Side-chain substitutions in a minibinder against bacterial adenylosuccinate lyase

Target, adenylosuccinate lyase: MELSSLTAVSPVDGRYGDKVSALRGIFSEYGLLKFRVQVEVRWLQKLAAHAAIKEVPAFAADAIGYLDAIVASFSEEDAARIKTIERTTNHDVKAVEYFLKEKVAEIPELHAVSEFIHFACTSEDINNLSHALMLKTARDEVILPYWRQTD

Starting binder, 91 residues: HKHMSKKKKLRILKFLLDLVEELIDYLRYELGVDEEEIEEVIEEFKEIIERIKEAIEEDDDDKFLARVLALLMRFFIIYQQYRRRFRRNNQ

Predicted structure:
């Protein structure tokens, strides 16, 4: 048995069906990292959308699109970068914060507020929301569609 | 809504059994986890698998779905827990 089947980047053969094997992309190191990035990005976007939080001004459309793309285009290379940073931080959620600070550094509007990534959140908040997203995604995008297809 | 057929539920169950076996082999052979800890993990998954089998016998799609998701989340939590432990120990 190869370890790669536990990382969810190696699809299981046709014995289990392609849709069920998609669960490995959700319940995996890659999946957890992607959902943590998503939670942190959406939190920063919420801070910017809240008029009372003047330290994080409303984002222009280009900045919103850039943040959205980080999540939508999250790759295995991005996951590997987070794992590399984690070797320095010795903290899995902190590594995600640093990864996002790197990603936004070249966009002046976002760089100006990069210290508000993870603002007022705990690592447990990020993990709990990430786990909820994993369950929701597995239910809605994999199991229920598989359930409803004709035998 | 179409009910999930027993055939589909059994196929999902087989996938879950194979997935748990892969986790156990990983813990045992890649991480070198003590057999006492391995036995505790096996027993925990056996209990969840039995509850999934019960939902199949009852033809209860909602219980089946909930128990499958519970197994997958527990699988991942255990995988991450042990992987983090051995990574921190730098063995």
């Amino acid at each position: 048995m190869e370890l790669s089947s536990l990382t969810a980047v190696s699809p299981v053969d046709g014995r289990y069906g392609d849709k069920v094997s998609a669960l490995r992309g959700i319940f995996s190191e890659y999946g957890l990292l992607k959902f943590r990035v998503q939670v942190e990005v959406r939190w920063l976007q919420k801070l910017a959308a809240h008029a009372a939080i003047k330290e994080v001004p409303a984002f222009a459309a280009d900045a919103i699109g850039y943040l959205d793309a980080i999540v939508a285009s999250f790759s295995e290379e991005d996951a590997a970068r987070i794992k590399t940073i984690e070797r320095t931080t010795n903290h899995d959620v902190k590594a995600v914060e640093y990864f996002l600070k790197e990603k936004v550094a070249e966009i002046p509007e976002l760089h100006a507020v990069s210290e508000f990534i993870h603002f007022a959140c705990t690592s447990e908040d990020i993990n709990n929301l990430s786990h909820a997203l994993m369950l929701k995604t597995a239910r809605d995008e994999v199991i229920l569609p598989y359930w409803r297809q004709t035998d | 809504h179409k009910h999930m057929s027993k055939k589909k539920k059994l196929r999902i169950l087989k996938f879950l059994l194979d997935l748990v076996e892969e986790l156990i082999d990983y813990l045992r052979y890649e991480l070198g986890v003590d057999e006492e800890e391995i036995e505790e993990v096996i027993e925990e998954f056996k209990e969840i698998i039995e509850r999934i089998k019960e939902a199949i016998e009852e033809d209860d799609d909602d219980k089946f779905l909930a128990r499958v998701l519970a197994l997958l989340m527990r699988f991942f939590i255990i995988y991450q827990q042990y992987r983090r432990r051995f990574r921190r120990n730098n063995q």

The site combines hydrophobic target residues, including Leu23, Phe27, Leu32, Met134 and Ile143, with a loop around Ser10 and charged residues such as Glu29 and Asp92. The binder meets it mainly through its first and third helices. All structures and binding outcomes here are computed, not measured. Each variant is built on the running best and compared with it.

1. F76Y/R83Y gives weaker predicted binding. In the starting binder, Phe76 rests against the target's Phe27, Ser28, Leu32 and Met134, while Arg83 forms a salt bridge with target Glu29. The variant cannot be placed reliably, but burying a hydroxyl and giving up a charge pair are both plausible costs.

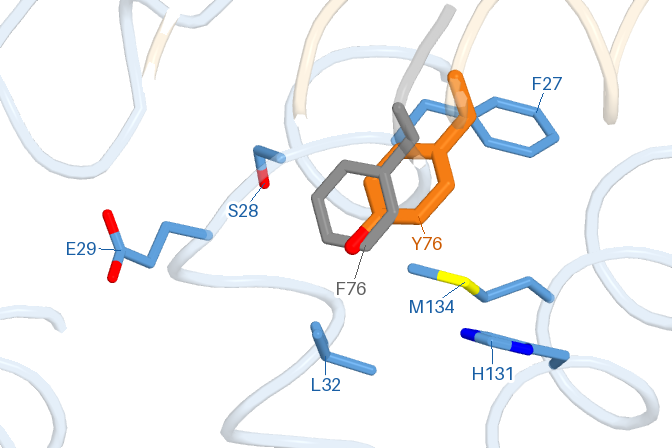
F76Y beside target Phe27, Leu32 and Met134, with the old side chain gray, the new one orange and target residues blue, as in all the close-ups. Only one of the repeated predictions is pictured each time, with dashes for its possible hydrogen bonds; the text counts only contacts that most of the models share.

2. With L69P/L72M, predicted affinity falls sharply. Both leucines lie in the third helix, Leu69 against target Arg139 and Ile143, and Leu72 against target Leu23 and Phe27. No dependable complex emerges. Proline lacks the backbone NH a helix needs, so it is the likelier culprit, although methionine may contribute.

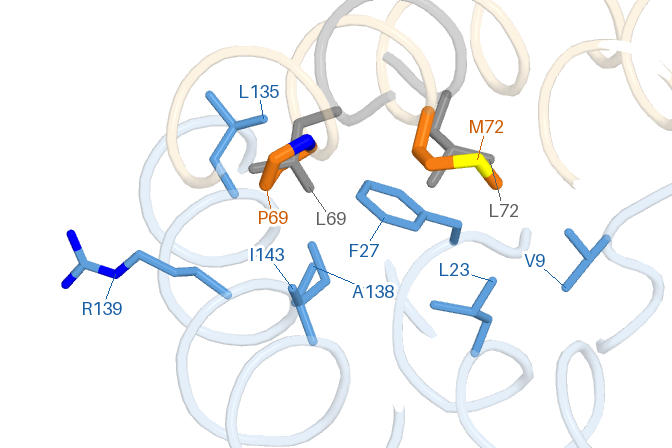
L69P/L72M near target Leu23, Phe27, Arg139 and Ile143.

3. E22D/L65A leaves predicted binding essentially unchanged. In the first helix, Glu22 pairs with target Arg24, whereas Asp22 pairs with Arg15, hydrogen-bonds to Tyr16 and touches Val12. In the third, alanine keeps Leu65's contact with target Trp147 but no longer reaches Arg139 or Ile143. Gains and losses may cancel, and the starting design stays the running best.

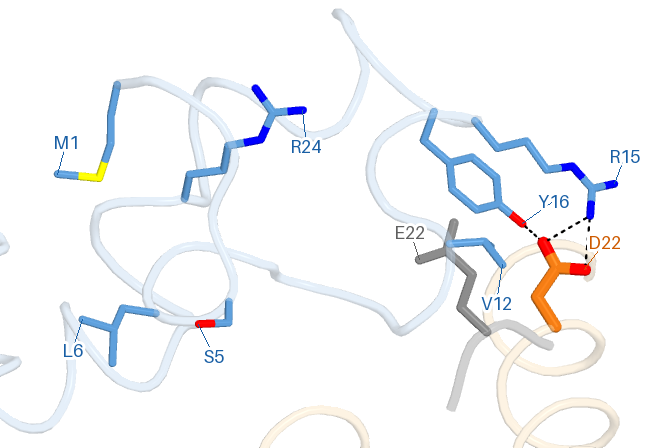
E22D with target Val12, Arg15, Tyr16 and Arg24.

4. E22M/L72F is a poorer predicted binder. Methionine cannot replace Glu22's salt bridge to target Arg24, and phenylalanine puts a rigid ring where Leu72 meets target Leu23 and Phe27. Either could matter, but the variant's position on the target is too uncertain to tell.

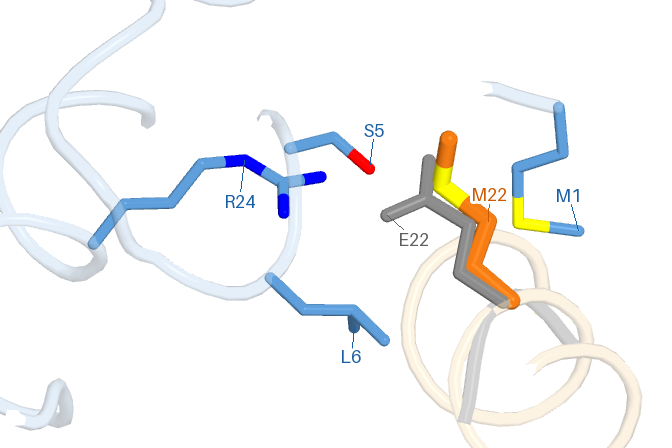
E22M laid onto the earlier design's pose, near target Leu6 and Arg24.

5. Predicted binding is much weaker with F15Q/F76H. The binder's Phe15, in the first helix, covers target Tyr16 and Val20, and Phe76 occupies the patch around target Phe27. Making both more polar probably sacrifices hydrophobic burial on both helices, though there is no trustworthy model of the new contacts.

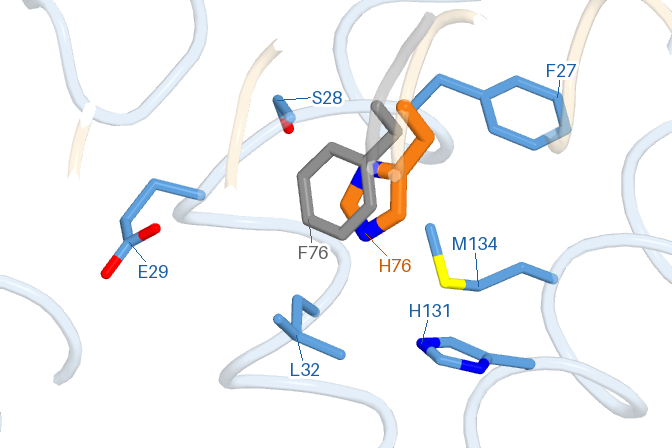
F76H among target Phe27, Ser28, Leu32 and Met134.

6. K14I/V68Y is computed to be unfavorable. The binder's Lys14 has no consistent partner on the target, and Val68 only grazes target Ile143. With so little to lose and no reliable placement for the variant, the contacts do not explain the result.

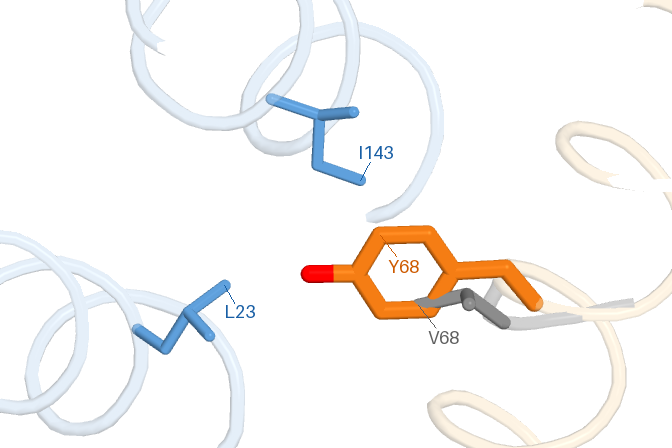
V68Y near target Leu23 and Ile143.

7. F15H/F75L reduces predicted binding. The binder's Phe75 makes no lasting target contact, so suspicion falls on Phe15, where histidine would offer target Tyr16 and Val20 a smaller, more polar ring. This is only an inference, since the binding arrangement is unresolved.

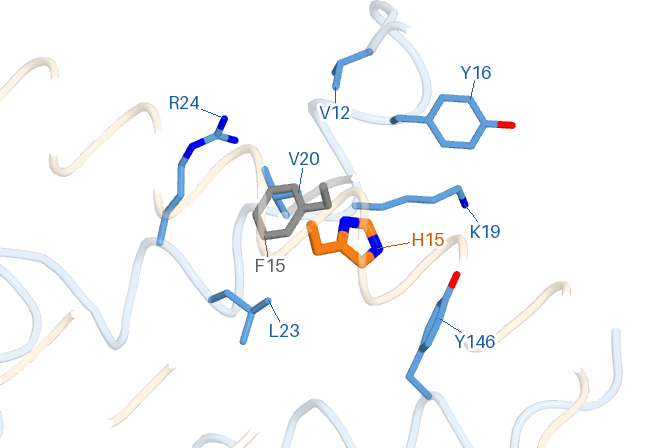
F15H beside target Tyr16, Lys19 and Val20.

8. With F75H/Y79F, predicted affinity rises substantially. Both positions are in the third helix. His75 reaches target Ser10, where Phe75 had no regular contact, and Phe79 lies along target Val9, Ser10 and Pro11, whereas Tyr79 touched Leu6. Dropping the hydroxyl may let the ring settle against this largely nonpolar stretch of loop, though the two substitutions are not tested apart. Target Glu29 also gains a salt bridge to binder Arg87 and loses its hydrogen bond to Gln80. This variant becomes the running best.

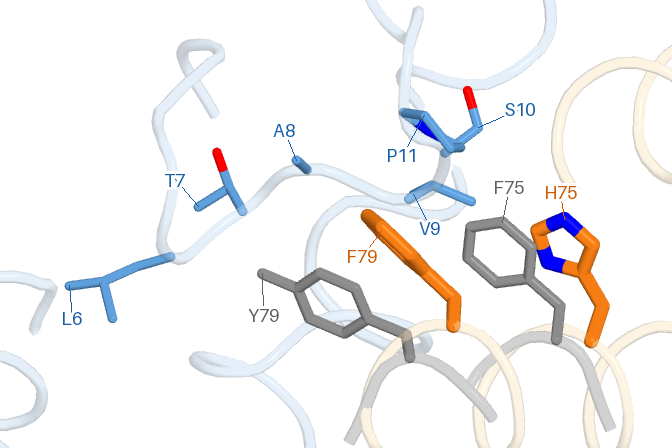
F75H/Y79F with target Leu6, Val9, Ser10 and Pro11.

9. L69Y/L72H is a far poorer predicted binder. In the running best, Leu69 sits against target Ala138, Arg139 and Ile143, and Leu72 against Phe27. Rings bearing polar groups may fit these spaces badly, but the prediction settles on no clear complex.

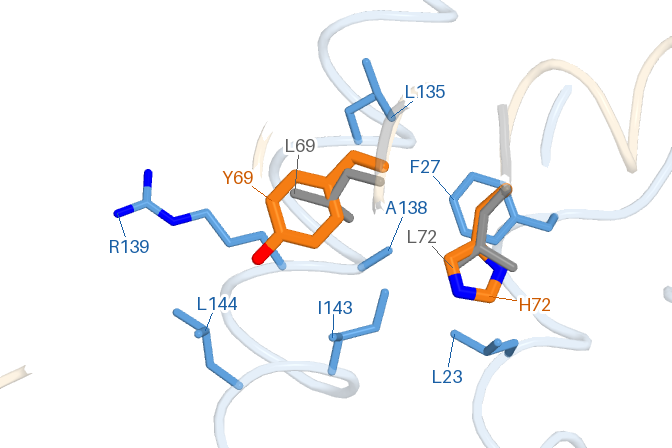
L69Y/L72H near target Phe27, Ala138, Arg139 and Ile143.

10. Predicted binding is weaker with L65F/F79M. Phe65 keeps the leucine's contact with target Ile143 and trades Arg139 for Arg148. Met79 holds none of Phe79's contacts with the target loop, and nearby binder Arg83 loses its bonds to target Glu29 and the Ser5 backbone. A flexible chain seems a poor stand-in for the flat ring.

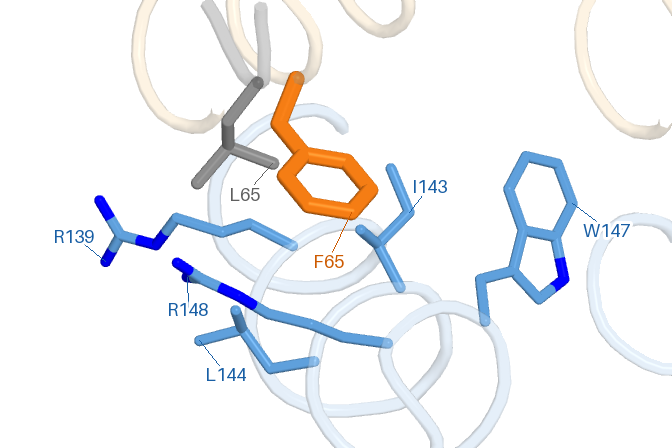
L65F with target Arg139, Ile143 and Arg148.

11. D61L/L72Q is computed to be strongly unfavorable. Binder position 61 touches target Trp147 before and after, and Gln72 still meets target Phe27. The contacts therefore reveal little, though placing a polar amide in a hydrophobic spot may carry a cost for stripping away its water.

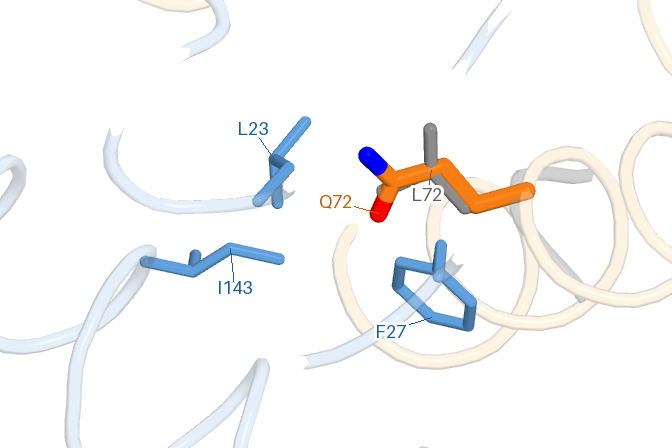
L72Q beside target Leu23, Phe27 and Ile143.

12. L19A/F76M greatly reduces predicted binding. Alanine gives up Leu19's marginal contact with target Ser10. Met76 retains target Phe27 and Met134 but misses Ser28 and Leu32, suggesting that it fills the patch less completely than phenylalanine. Binder Glu22 and Leu69 also lose some packing, so the damage may extend beyond the substituted sites.

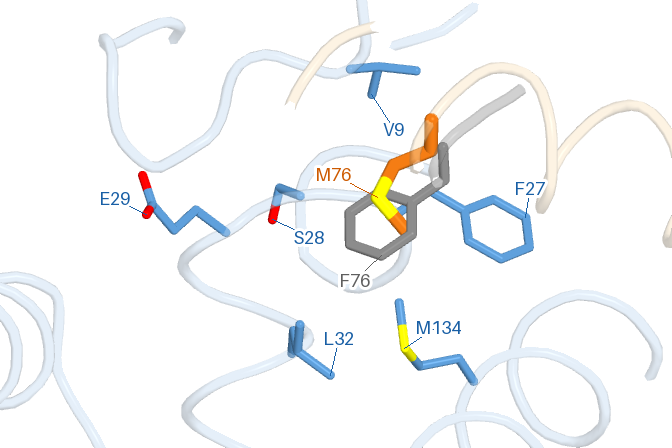
F76M among target Phe27, Ser28, Leu32 and Met134.

13. Predicted affinity drops steeply with L72W/F79M. Trp72 adds target Leu23 to the Phe27 contact, but Met79 keeps only Pro11 of the loop residues that Phe79 covered. As with the earlier F79M, binder Arg83 loses its bonds to target Ser5 and Glu29. The indole may also be too bulky, despite touching more of the target.

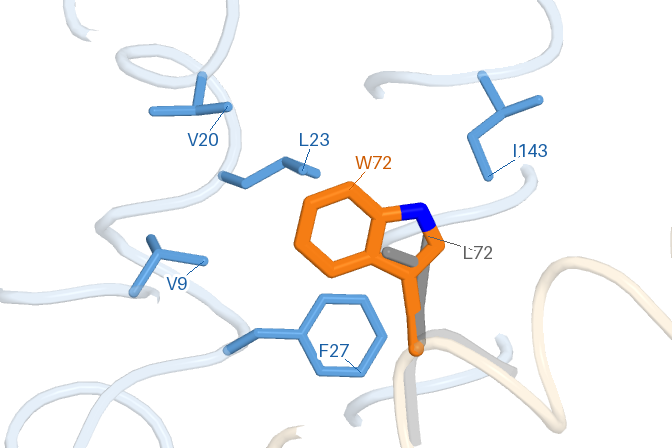
L72W near target Val20, Leu23 and Phe27.

14. E22R/L72E gives much weaker predicted binding. In the running best, Glu22 forms a salt bridge with target Arg15, hydrogen-bonds to Tyr16 and contacts Val12. Arg22 keeps only Val12 and brings positive charge toward Arg15. Meanwhile, Glu72 sets a carboxylate against target Phe27. Both look like chemical mismatches.

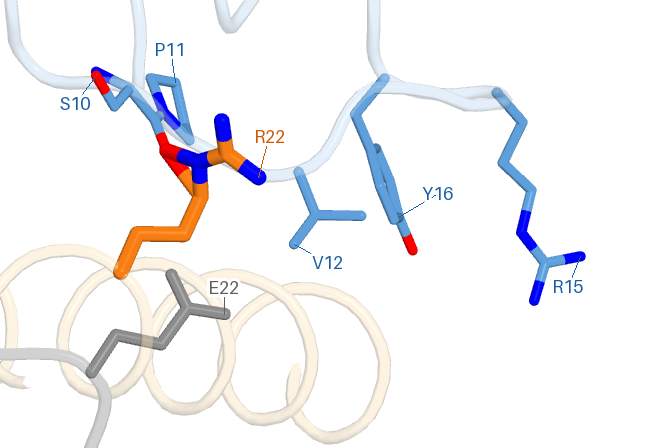
E22R with target Val12, Arg15 and Tyr16.

15. L65I/Q80R improves predicted binding. Gln80, in the third helix, only brushes target Ala8 and Glu29, while Arg80 forms salt bridges with Glu29 and Asp92 and lies against Leu32. That pairing plausibly outweighs the nearby positive charge of target Arg36. Ile65 keeps target Ile143 but loses Arg139, and binder Ile12 and Phe15 gain contact with target Trp147, so arginine cannot take sole credit. Both substitutions are carried forward.

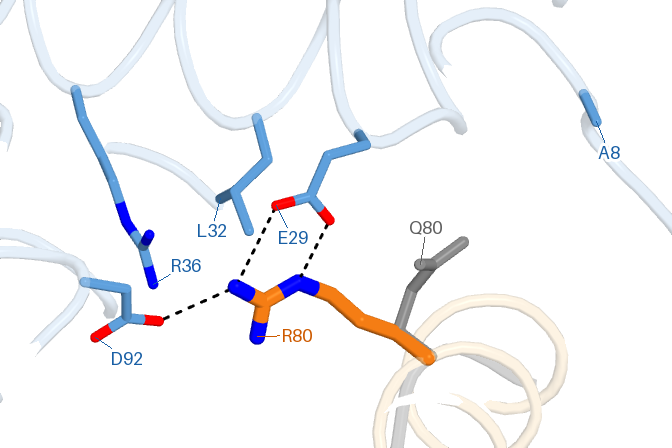
Q80R with target Glu29, Leu32, Arg36 and Asp92.

16. Y26W/L72K is a much poorer predicted binder. Either ring at binder position 26 touches target Pro11. Leu72 now contacts target Leu23, Phe27 and Trp147, of which lysine keeps only Phe27, and binder Ile12 and Phe15 lose Trp147 too. A charge probably disrupts this hydrophobic cluster.

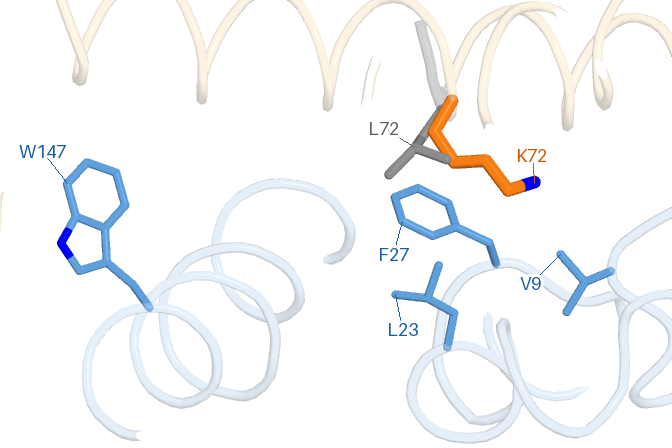
L72K near target Leu23, Phe27 and Trp147.

17. Predicted binding is stronger with E22D/I77L. Asp22 preserves the salt bridge to target Arg15, the hydrogen bond to Tyr16 and the Val12 contact, with less packing against Tyr16. In the third helix, Leu77 rests against target His131, which Ile77 hardly reached. Leucine's shape and greater helix preference may help, but E22D was previously tested only alongside L65A, so its share is unknown. This is the new running best.

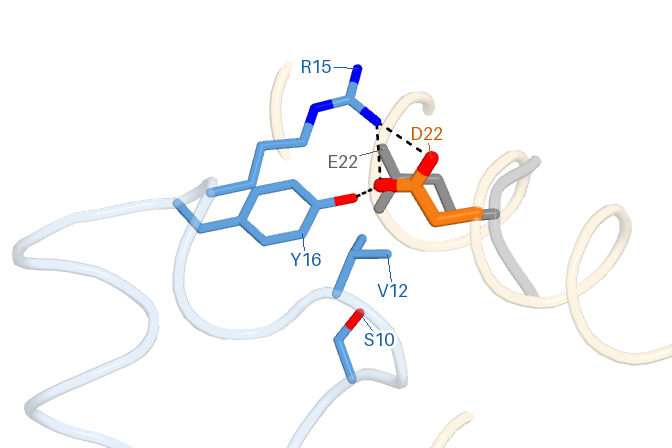
E22D beside target Val12, Arg15 and Tyr16.

18. With F15L/L69F, predicted affinity falls a long way. The binder's Phe15 spans target Tyr16, Lys19, Val20 and Trp147, and Leu69 fits against Ala138, Arg139 and Ile143. Both replacements are hydrophobic, which suggests that shape matters as well, although the variant has no credible placement to confirm this.

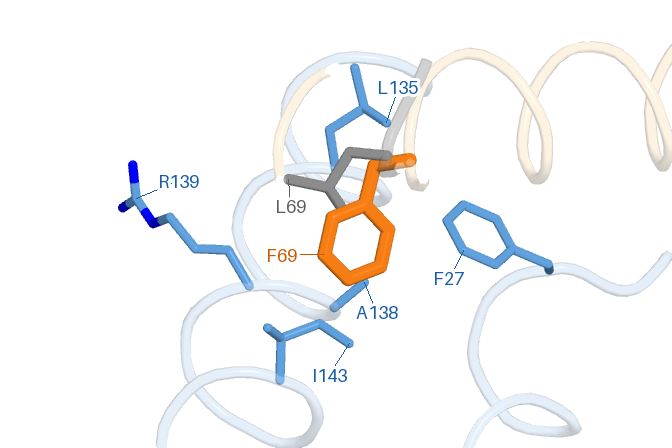
L69F near target Ala138, Arg139 and Ile143.

The best design overall is variant 17, carrying E22D/L65I/F75H/I77L/Y79F/Q80R. Its interface is modelled with confidence, and its predicted binding is much stronger than that of the starting design.

Final binder: HKHMSKKKKLRILKFLLDLVEDLIDYLRYELGVDEEEIEEVIEEFKEIIERIKEAIEEDDDDKFIARVLALLMRHFLIFRQYRRRFRRNNQ

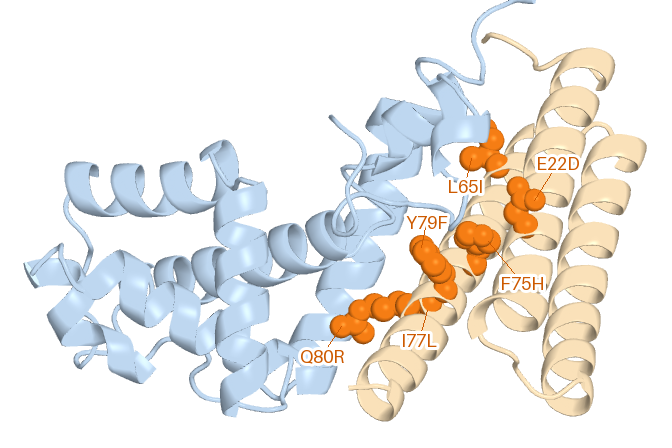
The whole final complex, with the target pale blue, the binder pale orange and side chains that differ from the start as orange spheres.

The predictions favor a closely fitted hydrophobic face on the binder's third helix: Leu69 against target Ala138 and Ile143, Leu72 against Leu23, Phe27 and Trp147, and Phe76 against Phe27, Leu32 and Met134. Met73, never varied, and Leu77 extend that face to target His131. Phenylalanine suits binder position 79, on the target's Val9 to Pro11 loop, and position 15, beside Tyr16 and Val20. Position 65 appears more tolerant, with isoleucine retained. His75 arrived with Phe79 but has no consistent contact in the final model.

Around this core, the predictions favor complementary charges: an acid at binder position 22 for target Arg15 and Tyr16, and arginine at 80 for target Glu29 and Asp92. Binder Lys8 and Arg11 also pair with target Asp151, and Arg84 with Glu86, though none was varied.

Avoid polar, charged or bulky replacements for Leu72, proline or rings at 69, methionine at 79, loss of the acid at 22, and replacement of Phe15 or Phe76. Every substitution came with a partner, so these are patterns across predictions rather than isolated effects.